Engineer: The target is an acylphosphatase from Puniceicoccales.

Target sequence: MTDTVFYLDCWFTGHVQGVGFRYQSASTAKGFEVSGTVQNLADGRVYLRAEGEEAEIRAFYDTLAEEMEDYIRDVEVKTGNGARSCQGFSILT

Starting minibinder: SRFGLPLSPAIMAKVAERAAAKARRQGSPEALQLVEQYREVAKTADDEERQRRFREFLRRFREIVP

The predicted pose of the binder on its target:
Amino acid sequence: MTDTVFYLDCWFTGHVQGVGFRYQSASTAKGFEVSGTVQNLADGRVYLRAEGEEAEIRAFYDTLAEEMEDYIRDVEVKTGNGARSCQGFSILT
Amino acid sequence: SRFGLPLSPAIMAKVAERAAAKARRQGSPEALQLVEQYREVAKTADDEERQRRFREFLRRFREIVP
Repeated sequence: MTDTVFYLDCWFTGHVQGVGFRYQSASTAKGFEVSGTVQNLADGRVYLRAEGEEAEIRAFYDTLAEEMEDYIRDVEVKTGNGARSCQGFSILT
Repeated sequence: SRFGLPLSPAIMAKVAERAAAKARRQGSPEALQLVEQYREVAKTADDEERQRRFREFLRRFREIVP
């Protein structure tokens, strides 16, 4: 029984809302063994959380960041290990 | 991508191991050969070149094993 996962929290700044960012995030996540969430924040950023095996999560992030590079002006990333908090990958409103 | 995170050699090795396992499960000699070519990329001394070649490997691998 595993109760600890690697997690990655990202805050994307730029022209990231209203451009399909959340949809693309969920679509890309289908190609990896990841769970998590993605949502627009009131301050104009996009917040993404991903959980799973570290190598999967890092590969997912690198793929997504490459796909959305033209929309991103800046990103803040925090990682760690903790209790699993997400099942599947969901877009939050 | 200029927003990618620097990946340690240890993480790159784990990604390659998972890729090889996935390729074996799907019975894809093409994908396994790509992982073998990637093993030489891991020996690249220059960090920036190694990171670029690793991203190219990931892109090519996903084309074969989506």

Analyst: Every structure and outcome here is predicted, and none comes from a binding measurement.

Engineer: The first trial makes L5Q and L7F in the binder's opening loop, and I11T in helix 1. What happens?

Analyst: The set is predicted to impair binding. Originally, binder L5 rests against target Y61 and V77, L7 against target R58, and I11 against target E54 and R58. The variant has no reliable pose, but making two of these hydrophobic side chains polar may weaken that packing.

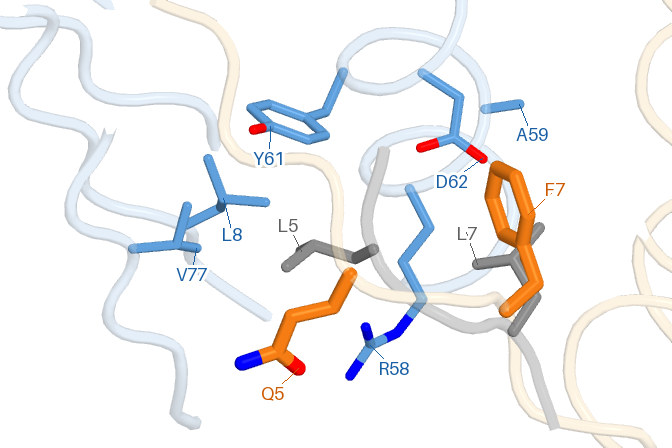
L5Q and L7F are overlaid on the earlier pose near target R58, Y61 and V77, with old side chains gray, new ones orange and target residues blue. Each close-up shows one of several predicted models, with close polar atoms joined by dashes; the discussion ignores those that don't recur across predictions.

Engineer: What about S1K and G4M, in the same loop?

Analyst: They are predicted to be neutral, so the starting design remains the current lead. Binder S1 lies against target E66, while G4 grazes target Y61 and D62. The new side chains cannot be placed confidently, so contacts offer no explanation.

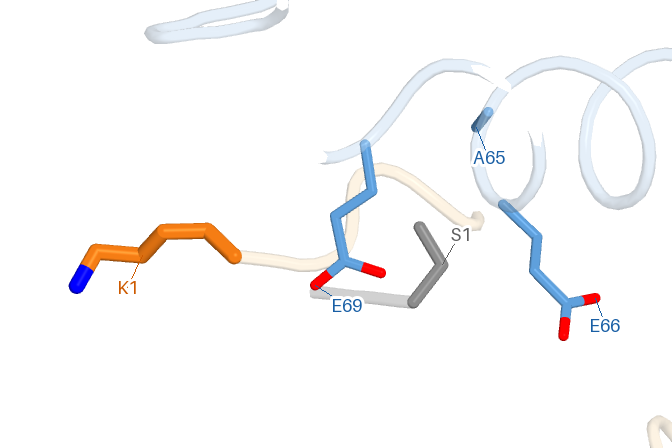
S1K is overlaid on the earlier pose beside target A65, E66 and E69.

Engineer: How do I11L, K14H and A19L fare in helix 1?

Analyst: Together they are expected to reduce affinity. Binder I11 has the firmest contacts, with target E54 and R58; K14 only brushes target A55, and A19 has no steady partner. Leucine's different branching might fit position 11 less well, though the pose is uncertain.

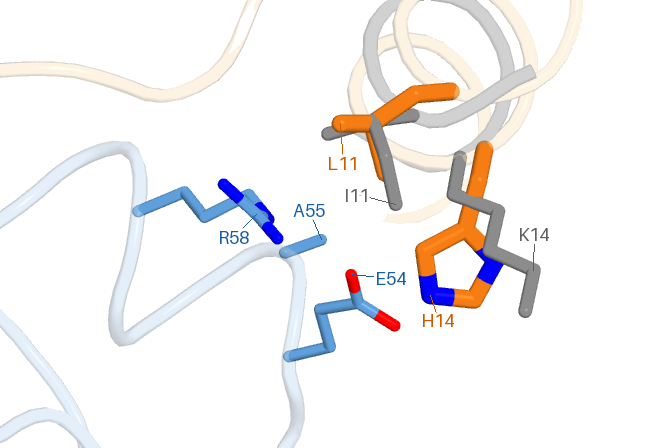
I11L and K14H appear on the earlier pose with target E54, A55 and R58.

Engineer: And F3V in the loop, with I11G in helix 1?

Analyst: That pair is computed to be unfavorable. Binder F3 nestles against target E69 and the stretch from I72 to V75. Valine is much smaller, and glycine removes the side chain at 11 altogether. Lost packing is a likely cause, although no dependable pose confirms it.

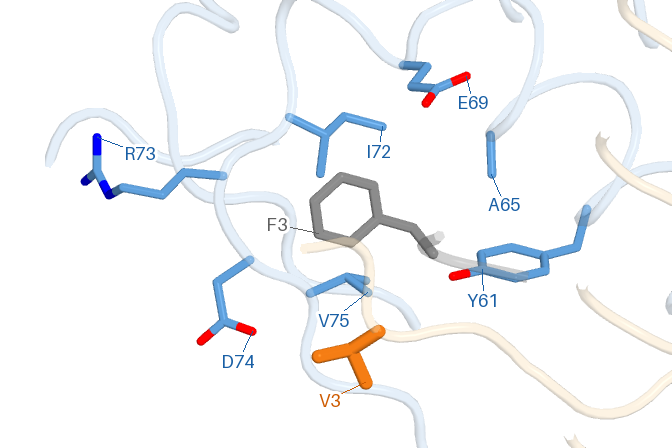
F3V is shown among target Y61, E69 and I72 through V75.

Engineer: What comes of K14H in helix 1 with R62M in helix 3?

Analyst: They are predicted to boost binding greatly, and both enter the current lead. Binder H14 settles against target A55, which lysine only brushed. Binder M62 keeps the contact with target F32 and adds G31; a flexible, nonpolar methionine plausibly suits that aromatic patch.

Elsewhere, binder L7 gains target A59 and D62, and I11 gains target A55, while binder F3, L5 and V15 lose their packing with target E69, V77 and A55, respectively. Neither swap can take the credit alone.

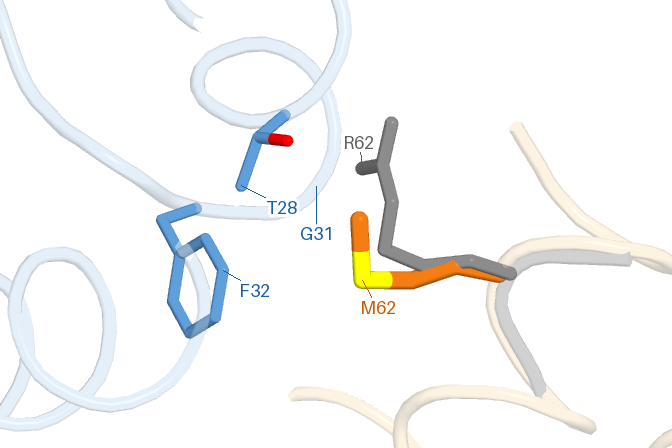
R62M is shown near target T28, G31 and F32, with the old binder overlaid on the new pose.

Engineer: Suppose the binder then takes H14R, T44I in helix 2, and the reversal M62R?

Analyst: The combination is predicted to be deleterious. Binder R14 keeps target A55 and forms a salt bridge with target E53. Binder R62 meets target F32 and T63 and pairs with target E67, but gives up G31. Position 44 has no steady contact either way.

Meanwhile, binder L7 loses target A59 and D62, and binder R18 loses its hydrogen bond to the target's G31 backbone. The new salt bridges and some added loop contacts apparently fail to compensate.

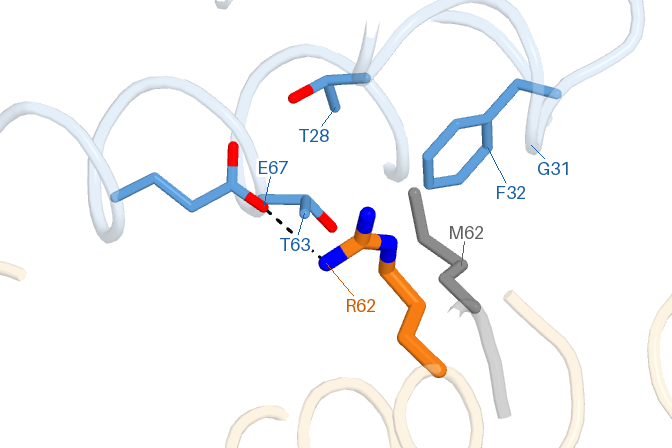
M62R is shown with target G31, F32, T63 and E67.

Engineer: What do R2M in the loop and V15W in helix 1 do?

Analyst: They are expected to reduce affinity sharply. Binder R2 lightly touches target E69 and I72, and V15 skims target F32, A55, E56 and A59. Tryptophan may be too bulky there, and methionine removes a positive charge near an acid. Without a trustworthy pose, both ideas are tentative.

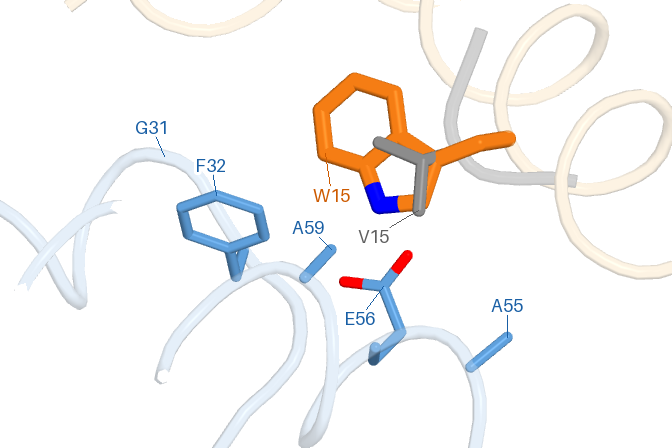
V15W is shown near target F32, A55, E56 and A59.

Engineer: How about A19L and K22R, farther along helix 1?

Analyst: These are computed to be neutral and are not kept. Leucine just reaches target G31, where alanine had no steady contact. Arginine retains lysine's glancing touch on target K30 and also brushes G31. Such marginal contacts probably contribute little.

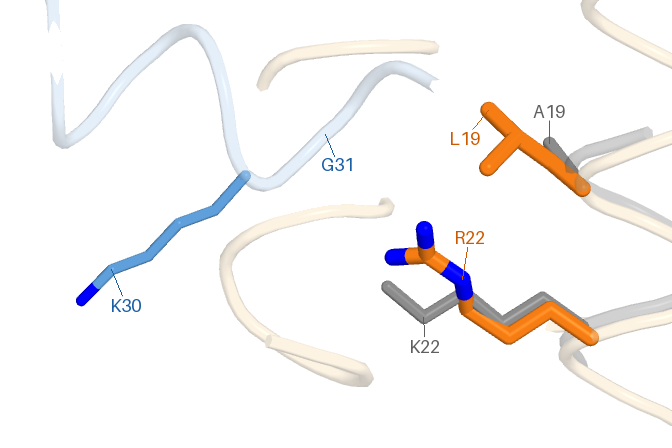
K22R and A19L appear beside target K30 and G31.

Engineer: What follows from S1H and G4L in the loop, plus I11T?

Analyst: This trial is predicted to diminish binding greatly. Binder L4 now presses against target D62 and E66, but H1 only grazes target E66, and T11 keeps target A55 while losing R58. Binder L5 and Q51 both lose hydrogen bonds to target D62. Despite gains elsewhere, a leucine in place of tiny glycine may disturb the arrangement around that aspartate.

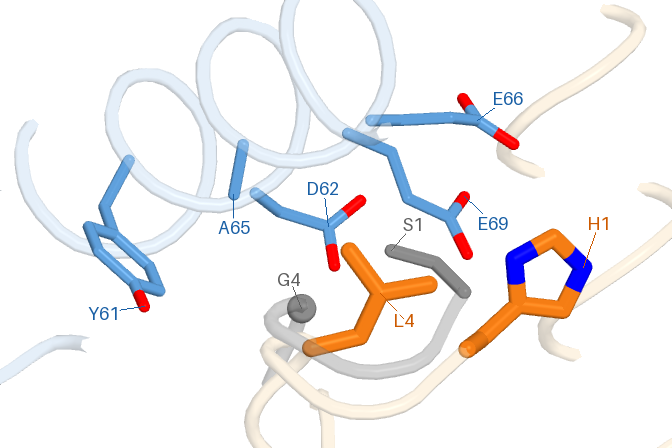
G4L and S1H are shown with target D62, E66 and E69.

Engineer: Next come A10E and Q26E in helix 1, with Y38F in helix 2. What is the result?

Analyst: They are predicted to be beneficial, and all three join the current lead. None of these positions touches the target steadily, before or after, so contacts do not explain the gain. Added negative charge or the loss of tyrosine's hydroxyl might affect the binder's own fold.

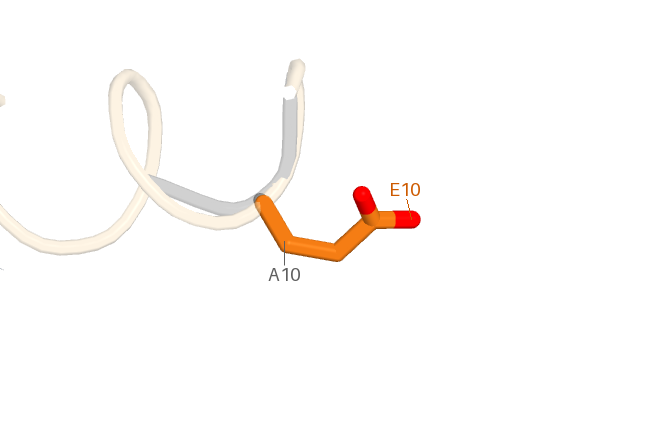
A10E is shown with no target residue close enough to draw.

Engineer: What if the loop takes S1R, F3W and G4R?

Analyst: That is computed to be unfavorable. Binder R4 forms salt bridges with target D62, E66 and E69, while R1 finds no steady partner. Binder W3 keeps the backbone hydrogen bond to target Y61, but trades target R73 for A65 and E69.

Binder L5 and Q51 again lose their bonds to target D62, and binder F54 leaves target A59. Even a complementary charge at position 4 may cost more than it brings.

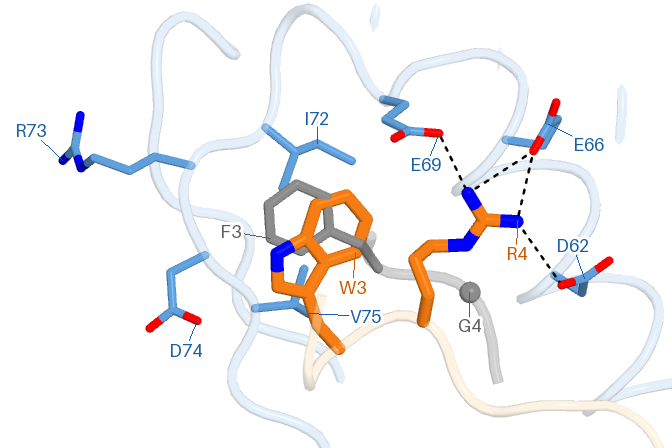
F3W and G4R appear with target D62, E66, E69 and I72 through V75.

Engineer: And A21G, V41A and E63R, one in each helix?

Analyst: They are predicted to be strongly deleterious. None of the original residues has a steady target contact, and the variant's placement is unreliable. Glycine tends to destabilize helices and alanine offers less packing than valine, so the damage may lie within the binder.

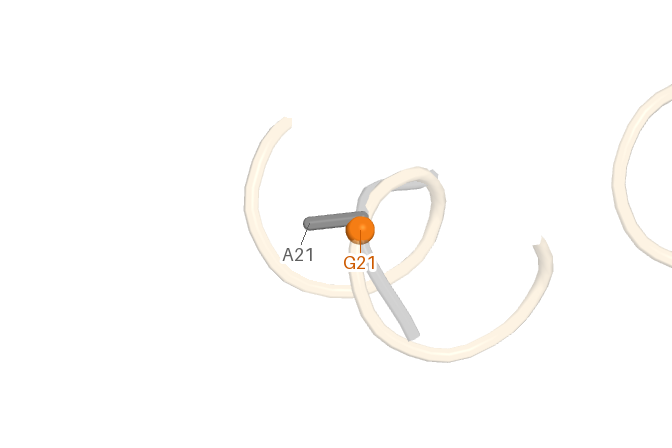
A21G is overlaid on the earlier pose, with no target residue near enough to draw.

Engineer: How does the binder take R2E and L7G in the loop, with R55F in helix 3?

Analyst: These swaps are predicted to impair binding severely. In the current lead, L7 lies across target R58, A59 and D62, and R55 forms salt bridges with target D62 and E66. No clear pose emerges, but glycine cannot supply that packing, nor phenylalanine that charge. Binder E2 might also be repelled by target E69.

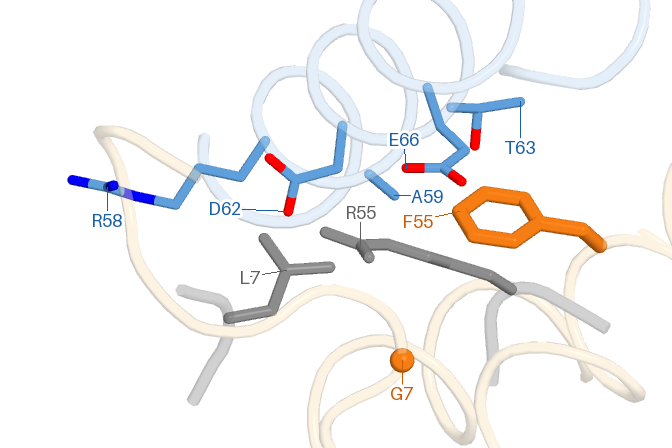
R55F and L7G are shown with target R58, A59, D62 and E66.

Engineer: What about S1H and G4H, together with R18L in helix 1?

Analyst: The set is expected to reduce affinity substantially. Binder S1 and G4 make only light contacts, whereas R18 bonds to the target's G31 backbone, leans on E33 and forms a salt bridge with E56. Leucine cannot make those polar interactions. That may explain the loss, though the pose is unresolved and position 4 also grows.

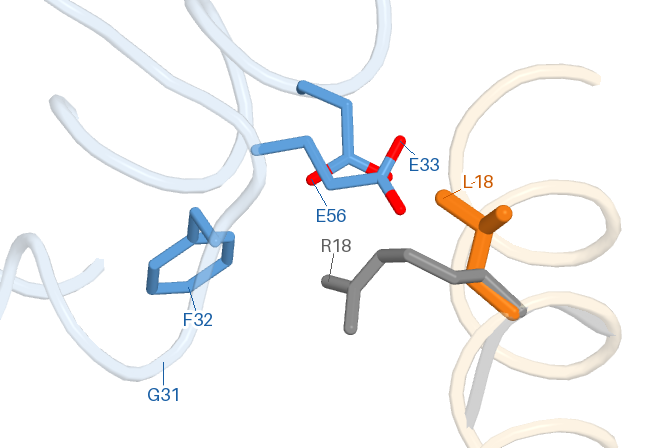
R18L is overlaid on the earlier pose near target G31, F32, E33 and E56.

Engineer: Where do P9A and E17G, both in helix 1, leave things?

Analyst: They are predicted to diminish binding. Neither position has a steady target partner in either design, though binder F54 loses its packing against target A59. Replacing rigid proline and introducing flexible glycine could loosen the helix and act indirectly.

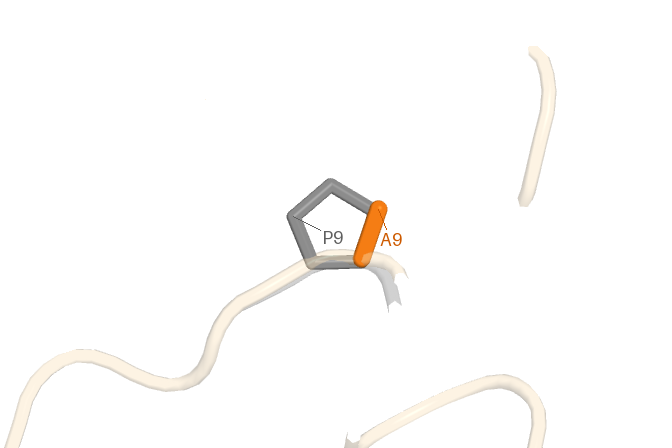
P9A is shown without any target residue in drawing range.

Engineer: What happens with A19L in helix 1 and E56A in helix 3?

Analyst: This pair is expected to enhance affinity, and both pass into the current lead. Binder L19 gains a faint touch on target G31, and M62 firms up its packing against target F32. Binder position 56 has no steady contact before or after.

Since A19L with K22R is predicted to be neutral, removing the glutamate may matter. However, the backgrounds differ, and neither swap is tested alone.

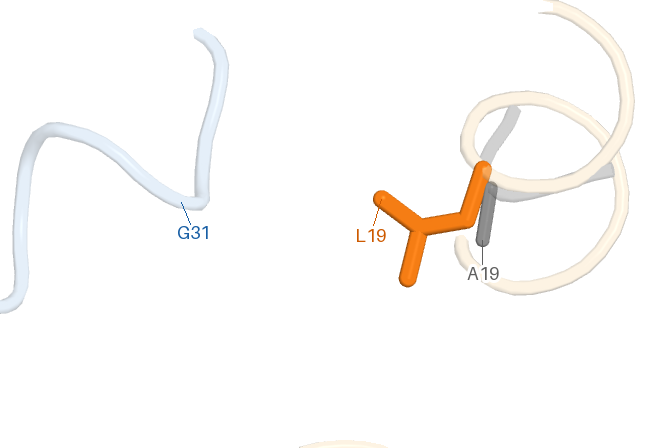
A19L is shown beside target G31.

Engineer: How do R2K in the loop and Q51N and R55K in helix 3 fare?

Analyst: They are computed to be highly unfavorable. Binder Q51 hydrogen-bonds to target D62, which the shorter asparagine hardly reaches. Binder K55 preserves the salt bridges with target D62 and E66, and K2 gains packing against target E69, but M62 slips off target F32. Side-chain reach may therefore matter even when charge is conserved.

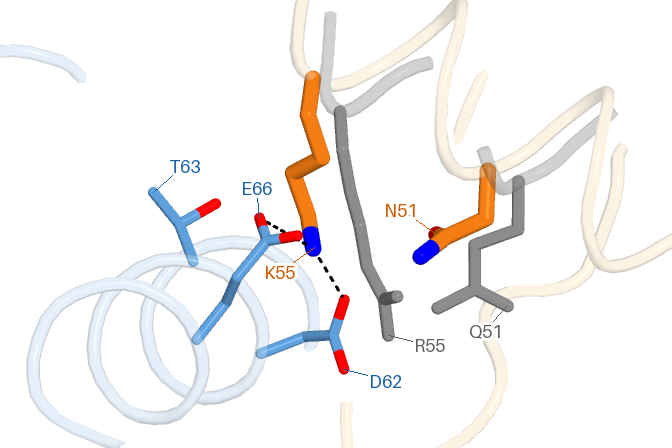
R55K and Q51N appear with target D62, T63 and E66.

Engineer: And Q51N paired with the loop swap F3L?

Analyst: That is predicted to impair binding greatly. Binder L3 keeps target I72 and the backbone bond to Y61, but exchanges the target's R73, D74 and V75 for A65 and E69. Binder N51 and L5 lose the hydrogen bonds to target D62, and M62 loses target F32. The flat ring probably covers the target strand better, although Q51N could account for much of the loss.

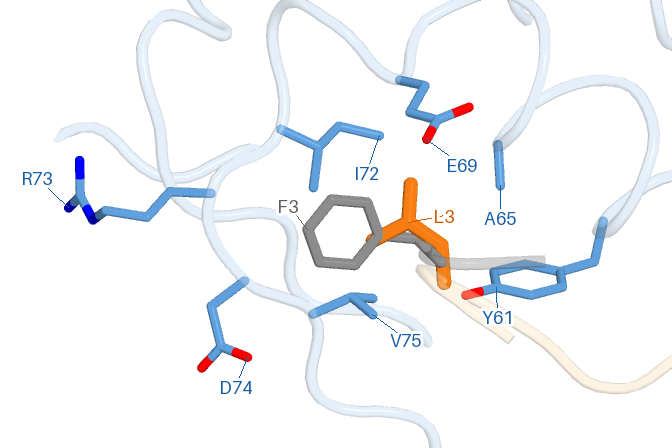
F3L is shown among target Y61, A65, E69 and I72 through V75.

Engineer: Which design comes out best overall?

Analyst: The one carrying A10E, K14H, A19L, Q26E, Y38F, E56A and R62M. Together these are predicted to improve binding greatly over the start, with a confidently modelled interface.

Final sequence: SRFGLPLSPEIMAHVAERLAAKARREGSPEALQLVEQFREVAKTADDEERQRRFRAFLRRFMEIVP

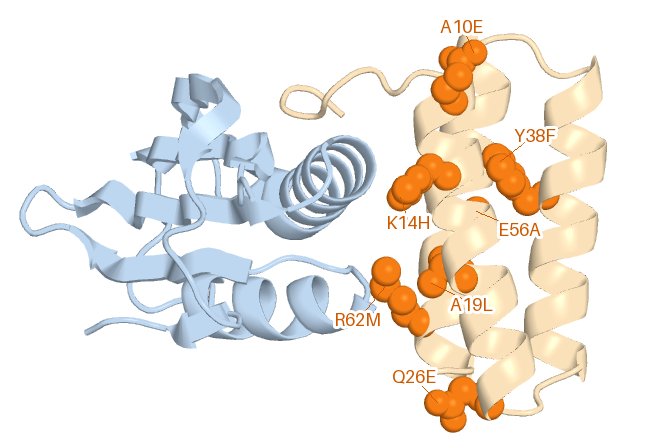
The final complex shows the target in pale blue and the binder in pale orange, with side chains that differ from the start as orange spheres.

Engineer: What does this target want from a binder?

Analyst: The predictions favor hydrophobic packing supported by well-placed polar groups. In the binder's loop, that means phenylalanine at 3 against target I72 through V75, and leucines at 5 and 7 along the target helix from R58 to D62. Backbone hydrogen bonds tie this loop to target Y61 and D62.

In helix 1, they favor isoleucine at 11 against target A55 and R58, histidine at 14 against target A55 and E56, and arginine at 18 linking target G31 and E56. In helix 3, glutamine at 51 reaches target D62, and a positive side chain at 55, here arginine, pairs with target D62 and E66. Nonpolar binder F54 covers target A59, while L58 and M62 meet target F32.

Because the swaps come in groups, lessons about single positions remain inferences. The predictions lean against shrinking the hydrophobic anchors, shortening residue 51, adding bulk at 15 and putting glycine into helices. Larger residues at 4 bring no predicted gain, and preserving the existing packing and the hydrogen bonds to target D62 is favored over adding salt bridges at their expense.